# Tuning a minibinder against GMP/IMP nucleotidase

The target is GMP/IMP nucleotidase from Alteromonadales.

Target sequence: MFDWQQIDTVLLDMDGTLLDLHYDNYFWLQHLPACYAKAHAISHAQAEAVLYQHYQAVAGSLDWYCLDHWSQVTQLDVRALKSSPELSARIAWRADSKDFLSKLSQLGIQRVLLTNCHPDGLELKIQQTAIDTHLDRMFSTHQFGYPKEAAELWSALQKSYPFDPSRCLFVDDNEHLLDAASNFGIAYTLGIKTPDSQNQSKVFERHRAVDLYNELFDPVSPH

Starting binder sequence: SRARREFRRLVRELRRAARRNGFTLRVYMDEDVWIAVLQNNDFILVARLEDGELRPFIVPLPH

Here is the predicted structure of the unmutated complex.
């Protein structure tokens, strides 16, 4: 599959790539509307109608991921809601993510998290999964002021963390982010077909993609 | 009402699209608000009937 000897750095998305996206989709699309409806004494239908318009207004920006923004909009303690026992129990690894990270370590490859997730959301994920113990570096794009969608993010990352794009693999479940990485000059990309355990597989048209990371390794010729 | 009939017709179309493509469809109809939400990994499509008007929009779901 990949010639792992040509790769010294793997940049990894978190939600939908290493961790099951079900938690985030459930929280934002179902749980928060239910809490909003209760707190504001309106129907569930009305709560979804209100919140989804707010989601549309900021989709594709860092505000989409900003927990203070949503606490302001909803007048709810969004951090407390996301960390409640009911919600925290839904934070889970995707299948074979940890095995993949272990295999990359055995190959001497740097495992670098690159996520649009807000730093406080990342802290919650660390507390629930110990994901930090499986990685060599972690970056929230918020620290650079640009999301992965923006070309400026990639230049800022390389300046802060010098890596060789010609020896780099970027893994993400969003195909247009794989496009952004390729446009910057990252040599290898990989899509994830099954980011959310509760949803149907995705189709990738321009980039190679897998369901499980073990598809990347030949049992007869392990490398 | 006419708007309510149009909404129900749209829901039937959305239900067929959901079955063809494996998308999730949620529909809520209460006294004041009727809303249909069609969802996959990449977006939600929202159609709501409010004040006699059917107001569709799309929310892309960035990850």
């Amino acid at each position: 599959m990949f010639d792992w000897q040509q790769i010294d750095t793997v940049l990894l998305d978190m939600d939908g790539t290493l961790l099951d996206l079900h938690y985030d989709n459930y929280f934002w699309l179902q749980h928060l509307p239910a809490c909003y409806a209760k707190a504001h004494a309106i129907s569930h239908a009305q709560a979804e109608a209100v919140l989804y318009q707010h989601y549309q207004a900021v989709a594709g920006s860092l505000d989409w991921y900003c927990l203070d923004h949503w606490s302001q909009v909803t007048q709810l303690d969004v951090r407390a809601l996301k960390s409640s026992p009911e919600l925290s129990a839904r934070i889970a690894w995707r299948a074979d993510s940890k095995d993949f990270l272990s295999k990359l370590s055995q190959l001497g490859i740097q495992r670098v998290l690159l996520t649009n997730c807000h730093p406080d959301g990342l802290e919650l994920k660390i507390q629930q999964t110990a994901i930090d113990t499986h990685l060599d570096r972690m970056f929230s794009t918020h620290q650079f002021g640009y999301p992965k969608e923006a070309a400026e993010l990639w230049s800022a990352l390389q300046k802060s963390y010098p890596f060789d794009p010609s020896r780099c693999l970027f893994v993400d479940d969003n195909e247009h982010l794989l496009d952004a990485a390729s446009n910057f000059g990252i040599a290898y990309t990989l899509g994830i077909k099954t980011p959310d355990s509760q949803n149907q597989s995705k189709v990738f048209e321009r980039h190679r993609a897998v369901d499980l990371y073990n598809e990347l390794f030949d049992p007869v010729s392990p490398h | 009402s006419r708007a309510r009939r149009e909404f129900r017709r749209l829901v039937r179309e959305l239900r067929r699209a959901a079955r063809r493509n494996g998308f999730t469809l949620r529909v809520y109809m209460d006294e004041d608000v009727w809303i249909a939400v069609l969802q996959n990994n990449d977006f939600i499509l929202v159609a709501r009937l409010e004040d006699g008007e059917l107001r569709p929009f799309i929310v892309p779901l960035p990850h």

All structures and binding outcomes here are predicted by a model, and none is an experimental measurement.

## Step 1: Val46 and Ile58

The starting binder is the first parent sequence, the best design so far against which mutations are judged. This step changes valine 46 to glycine and isoleucine 58 to glutamine. Val46, on strand 3, rests against target Tyr52, while Ile58, on strand 4, makes a backbone hydrogen bond to target Gln56.

The variant ranks worse and is dropped. Gln58 keeps the backbone bond, but Gly46 has no steady contact, and binder Arg26 loses its hydrogen bond to target Tyr52. Lost packing around that tyrosine is a plausible cause, though the two mutations are not separated.

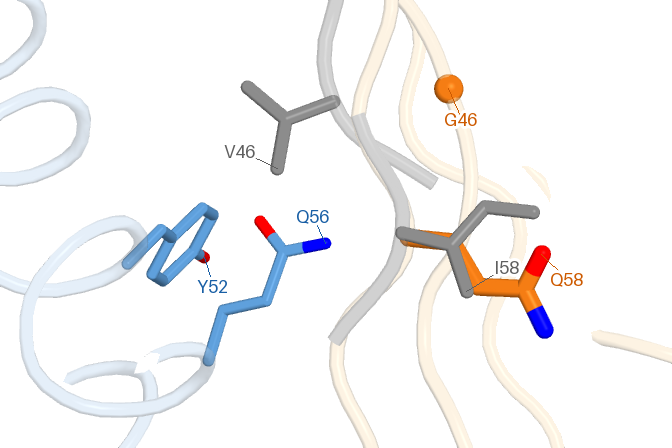
Valine 46 to glycine and isoleucine 58 to glutamine, with old side chains in gray, new ones in orange, and target Tyr52 and Gln56 in blue. Dashes in these pictures mark polar contacts in a single prediction; the description keeps to bonds found in a majority of the models.

## Step 2: Phe57

On binder strand 4, the mutation is phenylalanine 57 to methionine. The ring lies against target Tyr52, Gln53 and Gln56.

This change is computed to be unfavorable, so the parent sequence stays. Met57 reaches Tyr52 and Gln53 but not Gln56, and binder Arg48 loses its contacts with target Ala49 and Gln53. In this background, the flexible chain may cover the target helix less well than the ring.

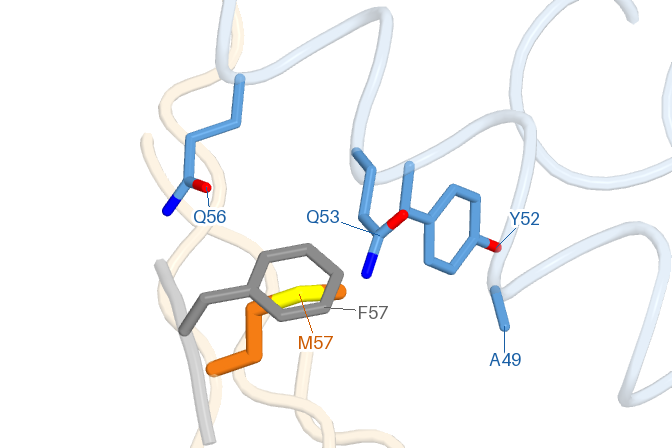
Phenylalanine 57 to methionine, beside target Ala49, Tyr52, Gln53 and Gln56.

## Step 3: Val46

Changing valine 46 to leucine lengthens a binder side chain that touches target Tyr52.

The variant is far less likely to bind, by the model, and is set aside. No reliable bound arrangement emerges, so there are no contacts to inspect. Leucine may crowd the tyrosine, and valine's branching close to the backbone generally suits a strand better than either leucine or glycine.

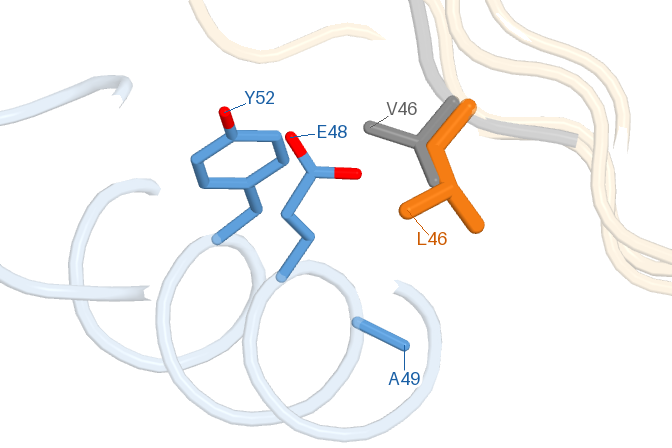
Valine 46 to leucine, near target Glu48, Ala49 and Tyr52.

## Step 4: Arg26

Next comes arginine 26 to histidine, on binder strand 1. The arginine forms a salt bridge with target Glu48 and a hydrogen bond to target Tyr52.

The mutation ranks far worse and is not kept. The model cannot place this binder with confidence. Histidine is shorter and mostly uncharged at neutral pH, so it probably cannot reproduce arginine's polar contacts.

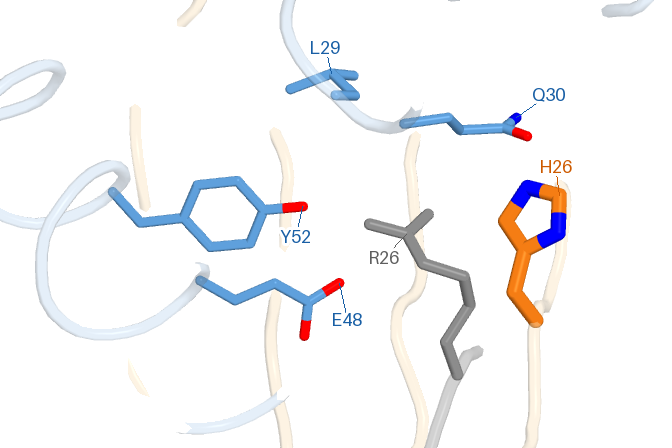
Arginine 26 to histidine, with target Leu29, Gln30, Glu48 and Tyr52.

## Step 5: Tyr28 and Ile35

This step pairs tyrosine 28 to glutamine, on binder strand 1, with isoleucine 35 to phenylalanine, on strand 2. Tyr28 touches target His44, Ala45 and Glu48, and Ile35 touches target Ala45, Glu48 and Ala49.

The pair is computed to be unfavorable and is discarded. Its position on the target is uncertain. Phenylalanine might be too bulky where the sheet meets these alanines, or glutamine might cover too little of the helix.

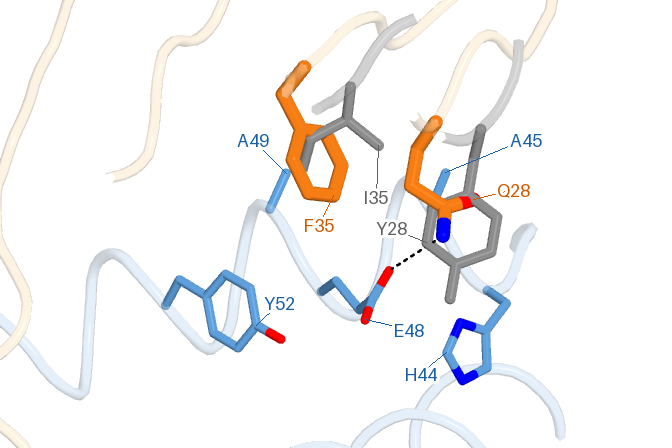
Tyrosine 28 to glutamine and isoleucine 35 to phenylalanine, along target His44, Ala45, Glu48 and Ala49.

## Step 6: Pro62 and His63

The binder's tail takes two mutations, proline 62 to methionine and histidine 63 to asparagine. Pro62 sits against target Ala59, Trp64 and Tyr65, and His63 against target Leu21 and Asp173.

By the model, this variant is less likely to bind, and the parent sequence stands. No dependable complex is predicted. Losing the proline's rigidity or the histidine's contacts could matter, but neither is tested alone.

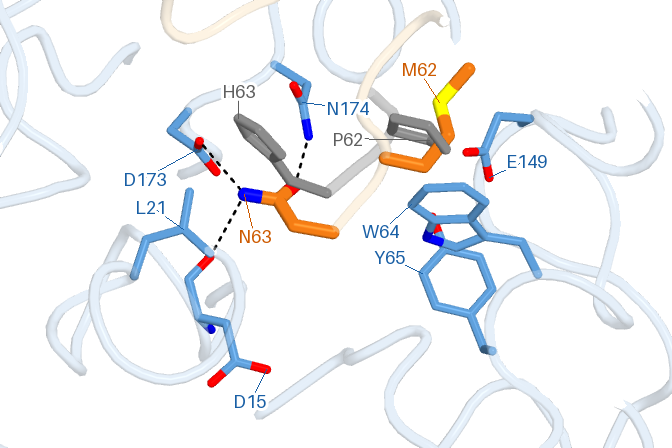
Proline 62 to methionine and histidine 63 to asparagine, near target Leu21, Trp64, Tyr65 and Asp173.

## Step 7: Asn21 and Leu61

Here the mutations are asparagine 21 to serine, in the binder's helix, and leucine 61 to isoleucine, in its tail. Asn21 only grazes target Gln200, whereas Leu61 nestles against target Leu29 and Trp64.

Together they rank far worse, and both are dropped. The binding geometry is unresolved. Given its hydrophobic contacts, position 61 is the likelier culprit, perhaps because isoleucine branches at a different carbon.

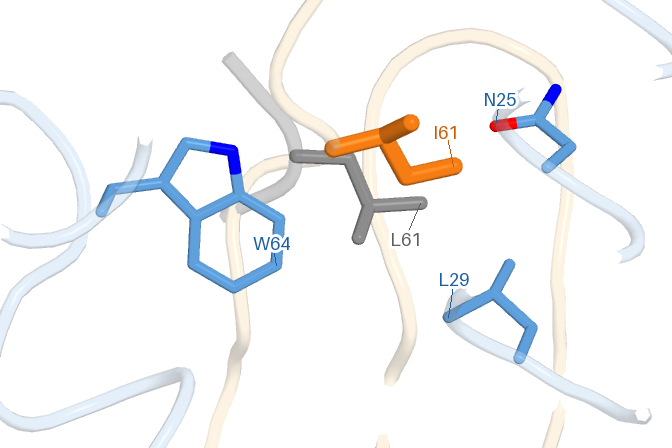
Leucine 61 to isoleucine, with target Asn25, Leu29 and Trp64.

## Step 8: Asn21

Mutating asparagine 21 to arginine puts a long, charged side chain where the binder's helix brushes target Gln200.

The variant ranks about the same, so the parent sequence is retained. Arg21 also only skims Gln200, and binder Pro62 loses contact with target Ala59. This position seems peripheral, which adds to the suspicion that the Leu61 mutation did the damage in step 7.

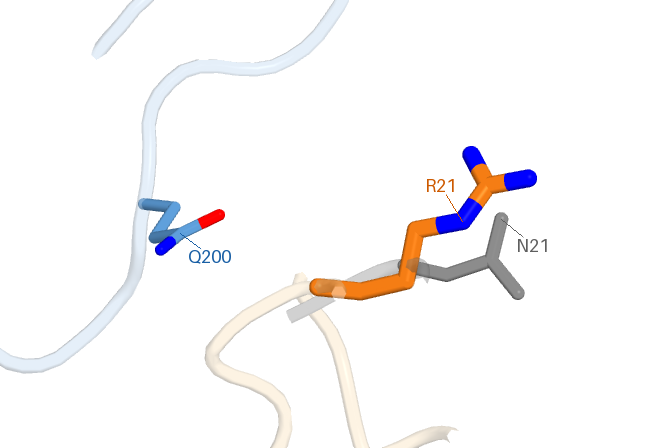
Asparagine 21 to arginine, near target Gln200.

## Step 9: Glu31 and Leu61

Two binder loop residues change, glutamate 31 to proline and leucine 61 to histidine. Glu31 has no lasting target contact, while Leu61 meets target Leu29 and Trp64.

The combination is computed to be unfavorable and is left behind. The model settles on no clear placement. A polar histidine may suit the hydrophobic patch poorly, although proline could also distort its own loop.

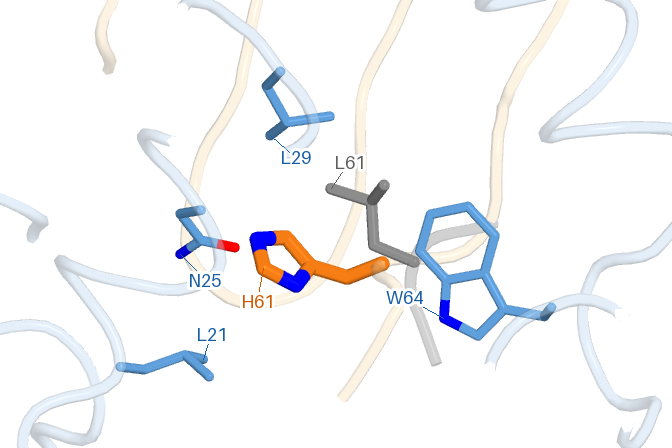
Leucine 61 to histidine, among target Leu21, Asn25, Leu29 and Trp64.

## Step 10: Tyr28

On binder strand 1, the mutation is tyrosine 28 to arginine. The tyrosine lies across target His44, Ala45 and Glu48 at the start of a helix.

This variant is far more likely to bind, by the model, and becomes the parent sequence. Arg28 still rests on His44 and Ala45, and adds a hydrogen bond to His44 and a salt bridge with Glu48. Nearby, binder Asp30 gains packing against target Ser43 and Ala45, plus a hydrogen bond to the Ala45 backbone.

Arginine probably works because its long stem preserves packing while its positive tip complements the glutamate. The glutamine in step 5 offers neither that reach nor that charge.

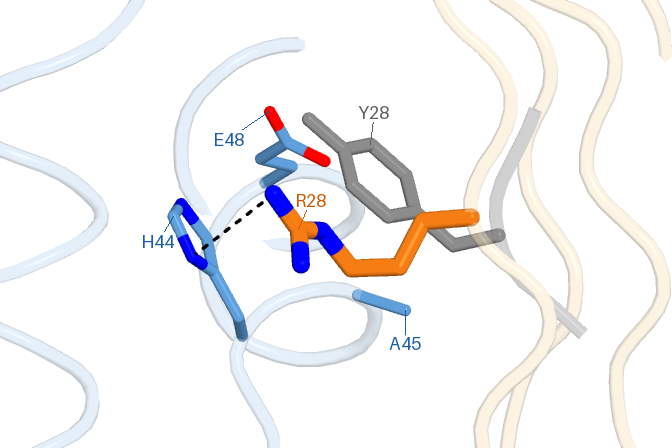
Tyrosine 28 to arginine, with target His44, Ala45 and Glu48.

## Step 11: Asp30 and Ile44

With Arg28 in place, the binder receives aspartate 30 to isoleucine and isoleucine 44 to threonine. From a loop, Asp30 hydrogen bonds to target Ser43 and the backbone of target His44 and Ala45. Ile44, on strand 3, touches target Leu29 and Tyr52.

The pair ranks far worse and is rejected. No trustworthy bound structure results. Either mutation could be responsible: isoleucine's side chain cannot accept hydrogen bonds from the start of a helix, and threonine brings a hydroxyl to a hydrophobic contact.

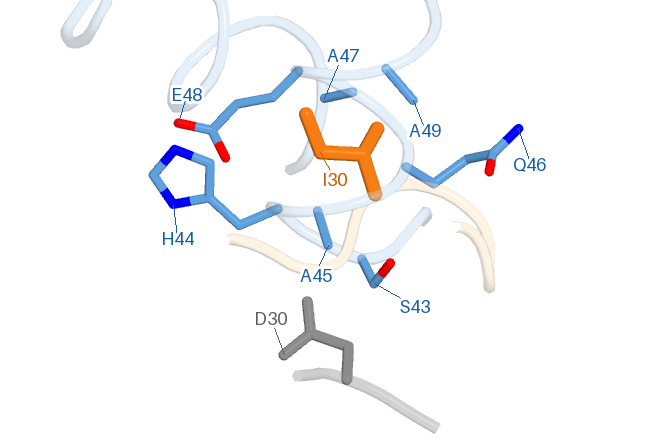
Aspartate 30 to isoleucine, with the variant overlaid on the earlier design's pose near target Ser43, His44 and Ala45.

## Step 12: Gln39

This step changes glutamine 39 to arginine on binder strand 2, where the glutamine leans on target Leu29.

The mutation is computed to be strongly unfavorable and is not adopted. Arg39 keeps Leu29, reaches target Asn25 and forms a salt bridge with target Asp196, while binder Asp30 loses its hold on target Ala45. These contacts do not explain so large a drop, but they show that a new salt bridge guarantees nothing.

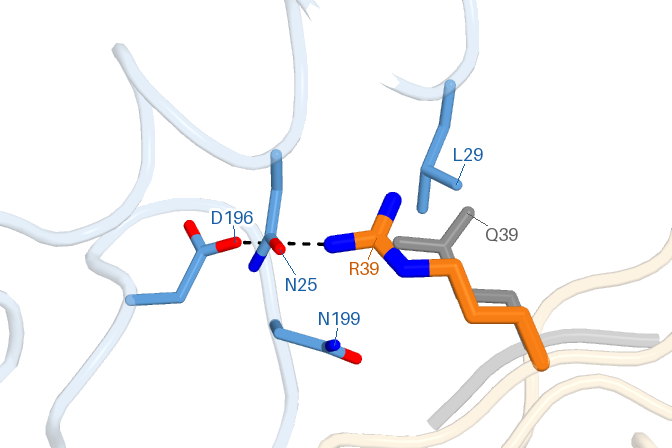
Glutamine 39 to arginine, beside target Asn25, Leu29, Asp196 and Asn199.

## Step 13: Val59 and Pro62

The binder mutations are valine 59 to isoleucine and proline 62 to glycine. Val59, on strand 4, contacts target Tyr52, Tyr55, Gln56 and Trp64. Pro62 touches target Ala59 and Trp64, with a backbone hydrogen bond to the latter.

The variant ranks worse, leaving the parent sequence unchanged. Ile59 keeps the same partners. Gly62 loses the proline's packing and bonds through its backbone to target Tyr65 instead, while binder Leu61 gains a backbone bond to target Asn174. Binder Asp30 and Ile44 lose touch with target Ala45 and Tyr52, respectively, suggesting a shifted fit.

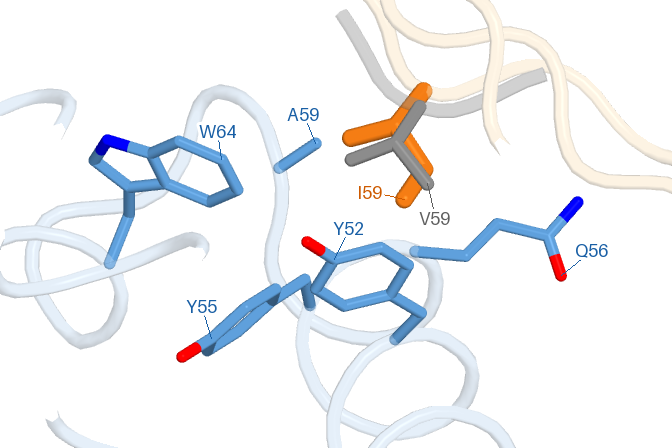
Valine 59 to isoleucine, among target Tyr52, Tyr55, Gln56 and Trp64.

## Step 14: Val59

Now valine 59 to isoleucine is made alone, adding a carbon where the binder meets target Tyr52, Tyr55, Gln56 and Trp64.

By the model, it is less likely to bind, so valine stays. Ile59 retains those neighbors, but binder Ile58 loses its backbone bond to Gln56, and binder Asp30 again parts from target Ala45. The extra bulk may nudge the strand outward. This mutation could account for step 13 without any harm from glycine.

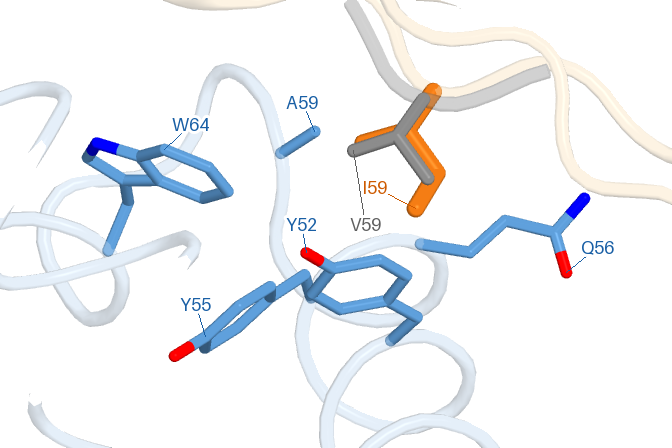
Valine 59 to isoleucine, with target Tyr52, Tyr55, Gln56, Ala59 and Trp64.

## Step 15: Val33

In a binder loop, valine 33 to methionine extends a side chain that touches target Ala45 and Gln46.

The change is computed to be roughly neutral and is not carried forward. Met33 additionally reaches target Ala49, while binder Asp30 loses its hydrogen bond to target Ser43. The gain and loss may offset each other.

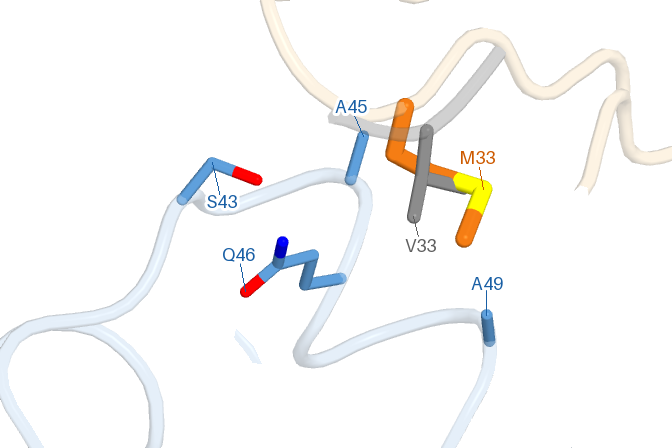
Valine 33 to methionine, near target Ser43, Ala45, Gln46 and Ala49.

## Step 16: Asp42

Another binder loop takes the mutation aspartate 42 to lysine. The aspartate forms a salt bridge with target Lys202.

This variant ranks far worse and is discarded. Lys42 makes a hydrogen bond to the backbone of target Val203, but the salt bridge is gone. Binder Asp30 also loses target Ala45, and binder Val59 loses target Trp64. Replacing an attractive charge pair with two positive charges is the likely cause.

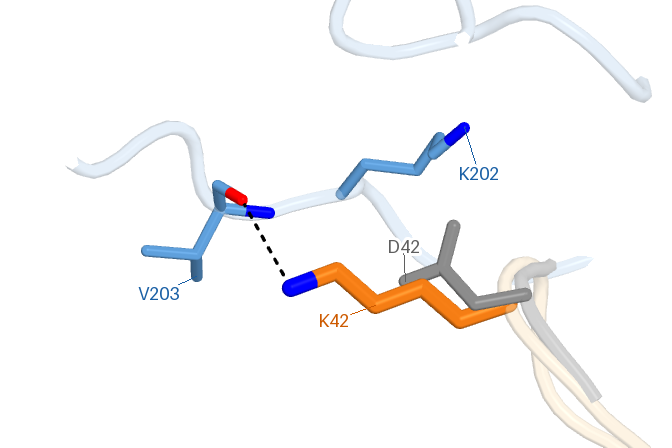
Aspartate 42 to lysine, beside target Lys202 and Val203.

## Step 17: Phe57 and Pro62

This step combines phenylalanine 57 to methionine with proline 62 to glycine. Binder Phe57 covers target Tyr52, Gln53 and Gln56, while Pro62 touches target Ala59 and Trp64 and bonds to Trp64 through its backbone.

The pair is computed to be favorable and joins Arg28 in the new parent sequence. Met57 keeps all the ring's partners, including Gln56, which it misses in step 2. Gly62 gives up the packing but retains the backbone bond, and binder Asn41 gains a hydrogen bond to target Asn199.

Neither mutation can take the credit alone. Methionine by itself ranks worse in the starting binder, and glycine is never isolated. A more flexible tail may help Met57 settle, or Arg28 may have altered the fit; the contacts do not decide.

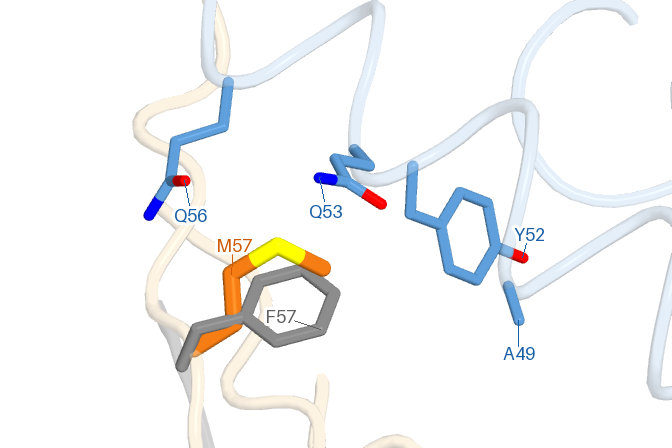
Phenylalanine 57 to methionine, with target Ala49, Tyr52, Gln53 and Gln56.

## Step 18: Asn21

In the binder's helix, the mutation is asparagine 21 to tyrosine. In this parent sequence, Asn21 has no persistent target contact.

The variant is about as likely to bind, by the model, and asparagine stays. Tyr21 makes only glancing contact with target Gln200. As with arginine, a larger side chain seems to find little to engage.

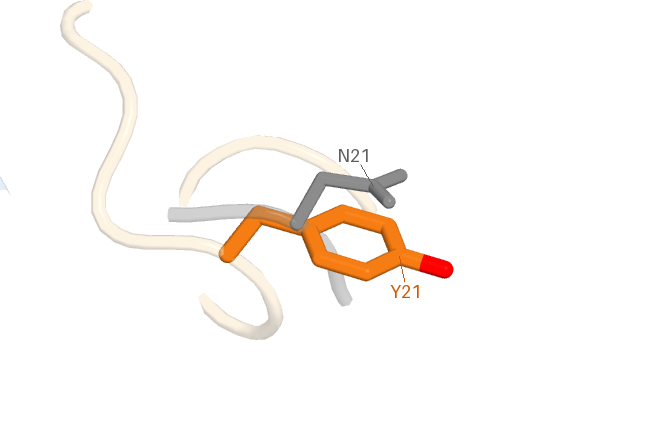
Asparagine 21 to tyrosine, with no target residue close enough to be drawn.

## The final design

The best design comes from step 17 and carries tyrosine 28 to arginine, phenylalanine 57 to methionine and proline 62 to glycine. It ranks far better than the start, and its interface is predicted with confidence.

Final binder sequence: SRARREFRRLVRELRRAARRNGFTLRVRMDEDVWIAVLQNNDFILVARLEDGELRPMIVPLGH

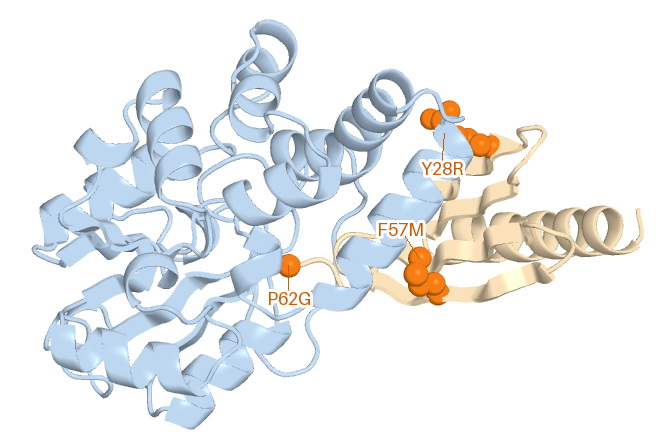
The whole final complex, with the target in pale blue, the binder in pale orange and side chains that differ from the start as orange spheres.

## What this target wants from a binder

The predictions favor a sheet of closely fitted hydrophobic side chains along the target helix bearing Tyr52. Binder Val37, Ile44, Val46 and Met57 surround that tyrosine, flanked by Ile35 and Val59, while Leu61 meets target Leu29 and Trp64. Shape appears to matter, since even one extra carbon at binder position 46 or 59 is computed to be unfavorable. Both replacements of Leu61 also rank worse, though each comes with another mutation.

Around this core, the model favors specific polar partners. The clearest gain is binder Arg28 facing target His44 and Glu48. Binder Arg26 supplies a long hydrogen bond donor for target Tyr52, Asp30 an acceptor for the backbone of target Ala45, and Asp42 a negative charge for target Lys202.

The predictions argue against histidine at binder position 26, arginine at 39 and lysine at 42, and show little to gain from the larger residues tried at 21 and 33. They favor Met57 and Gly62 as a pair alongside Arg28, with no evidence that either helps alone.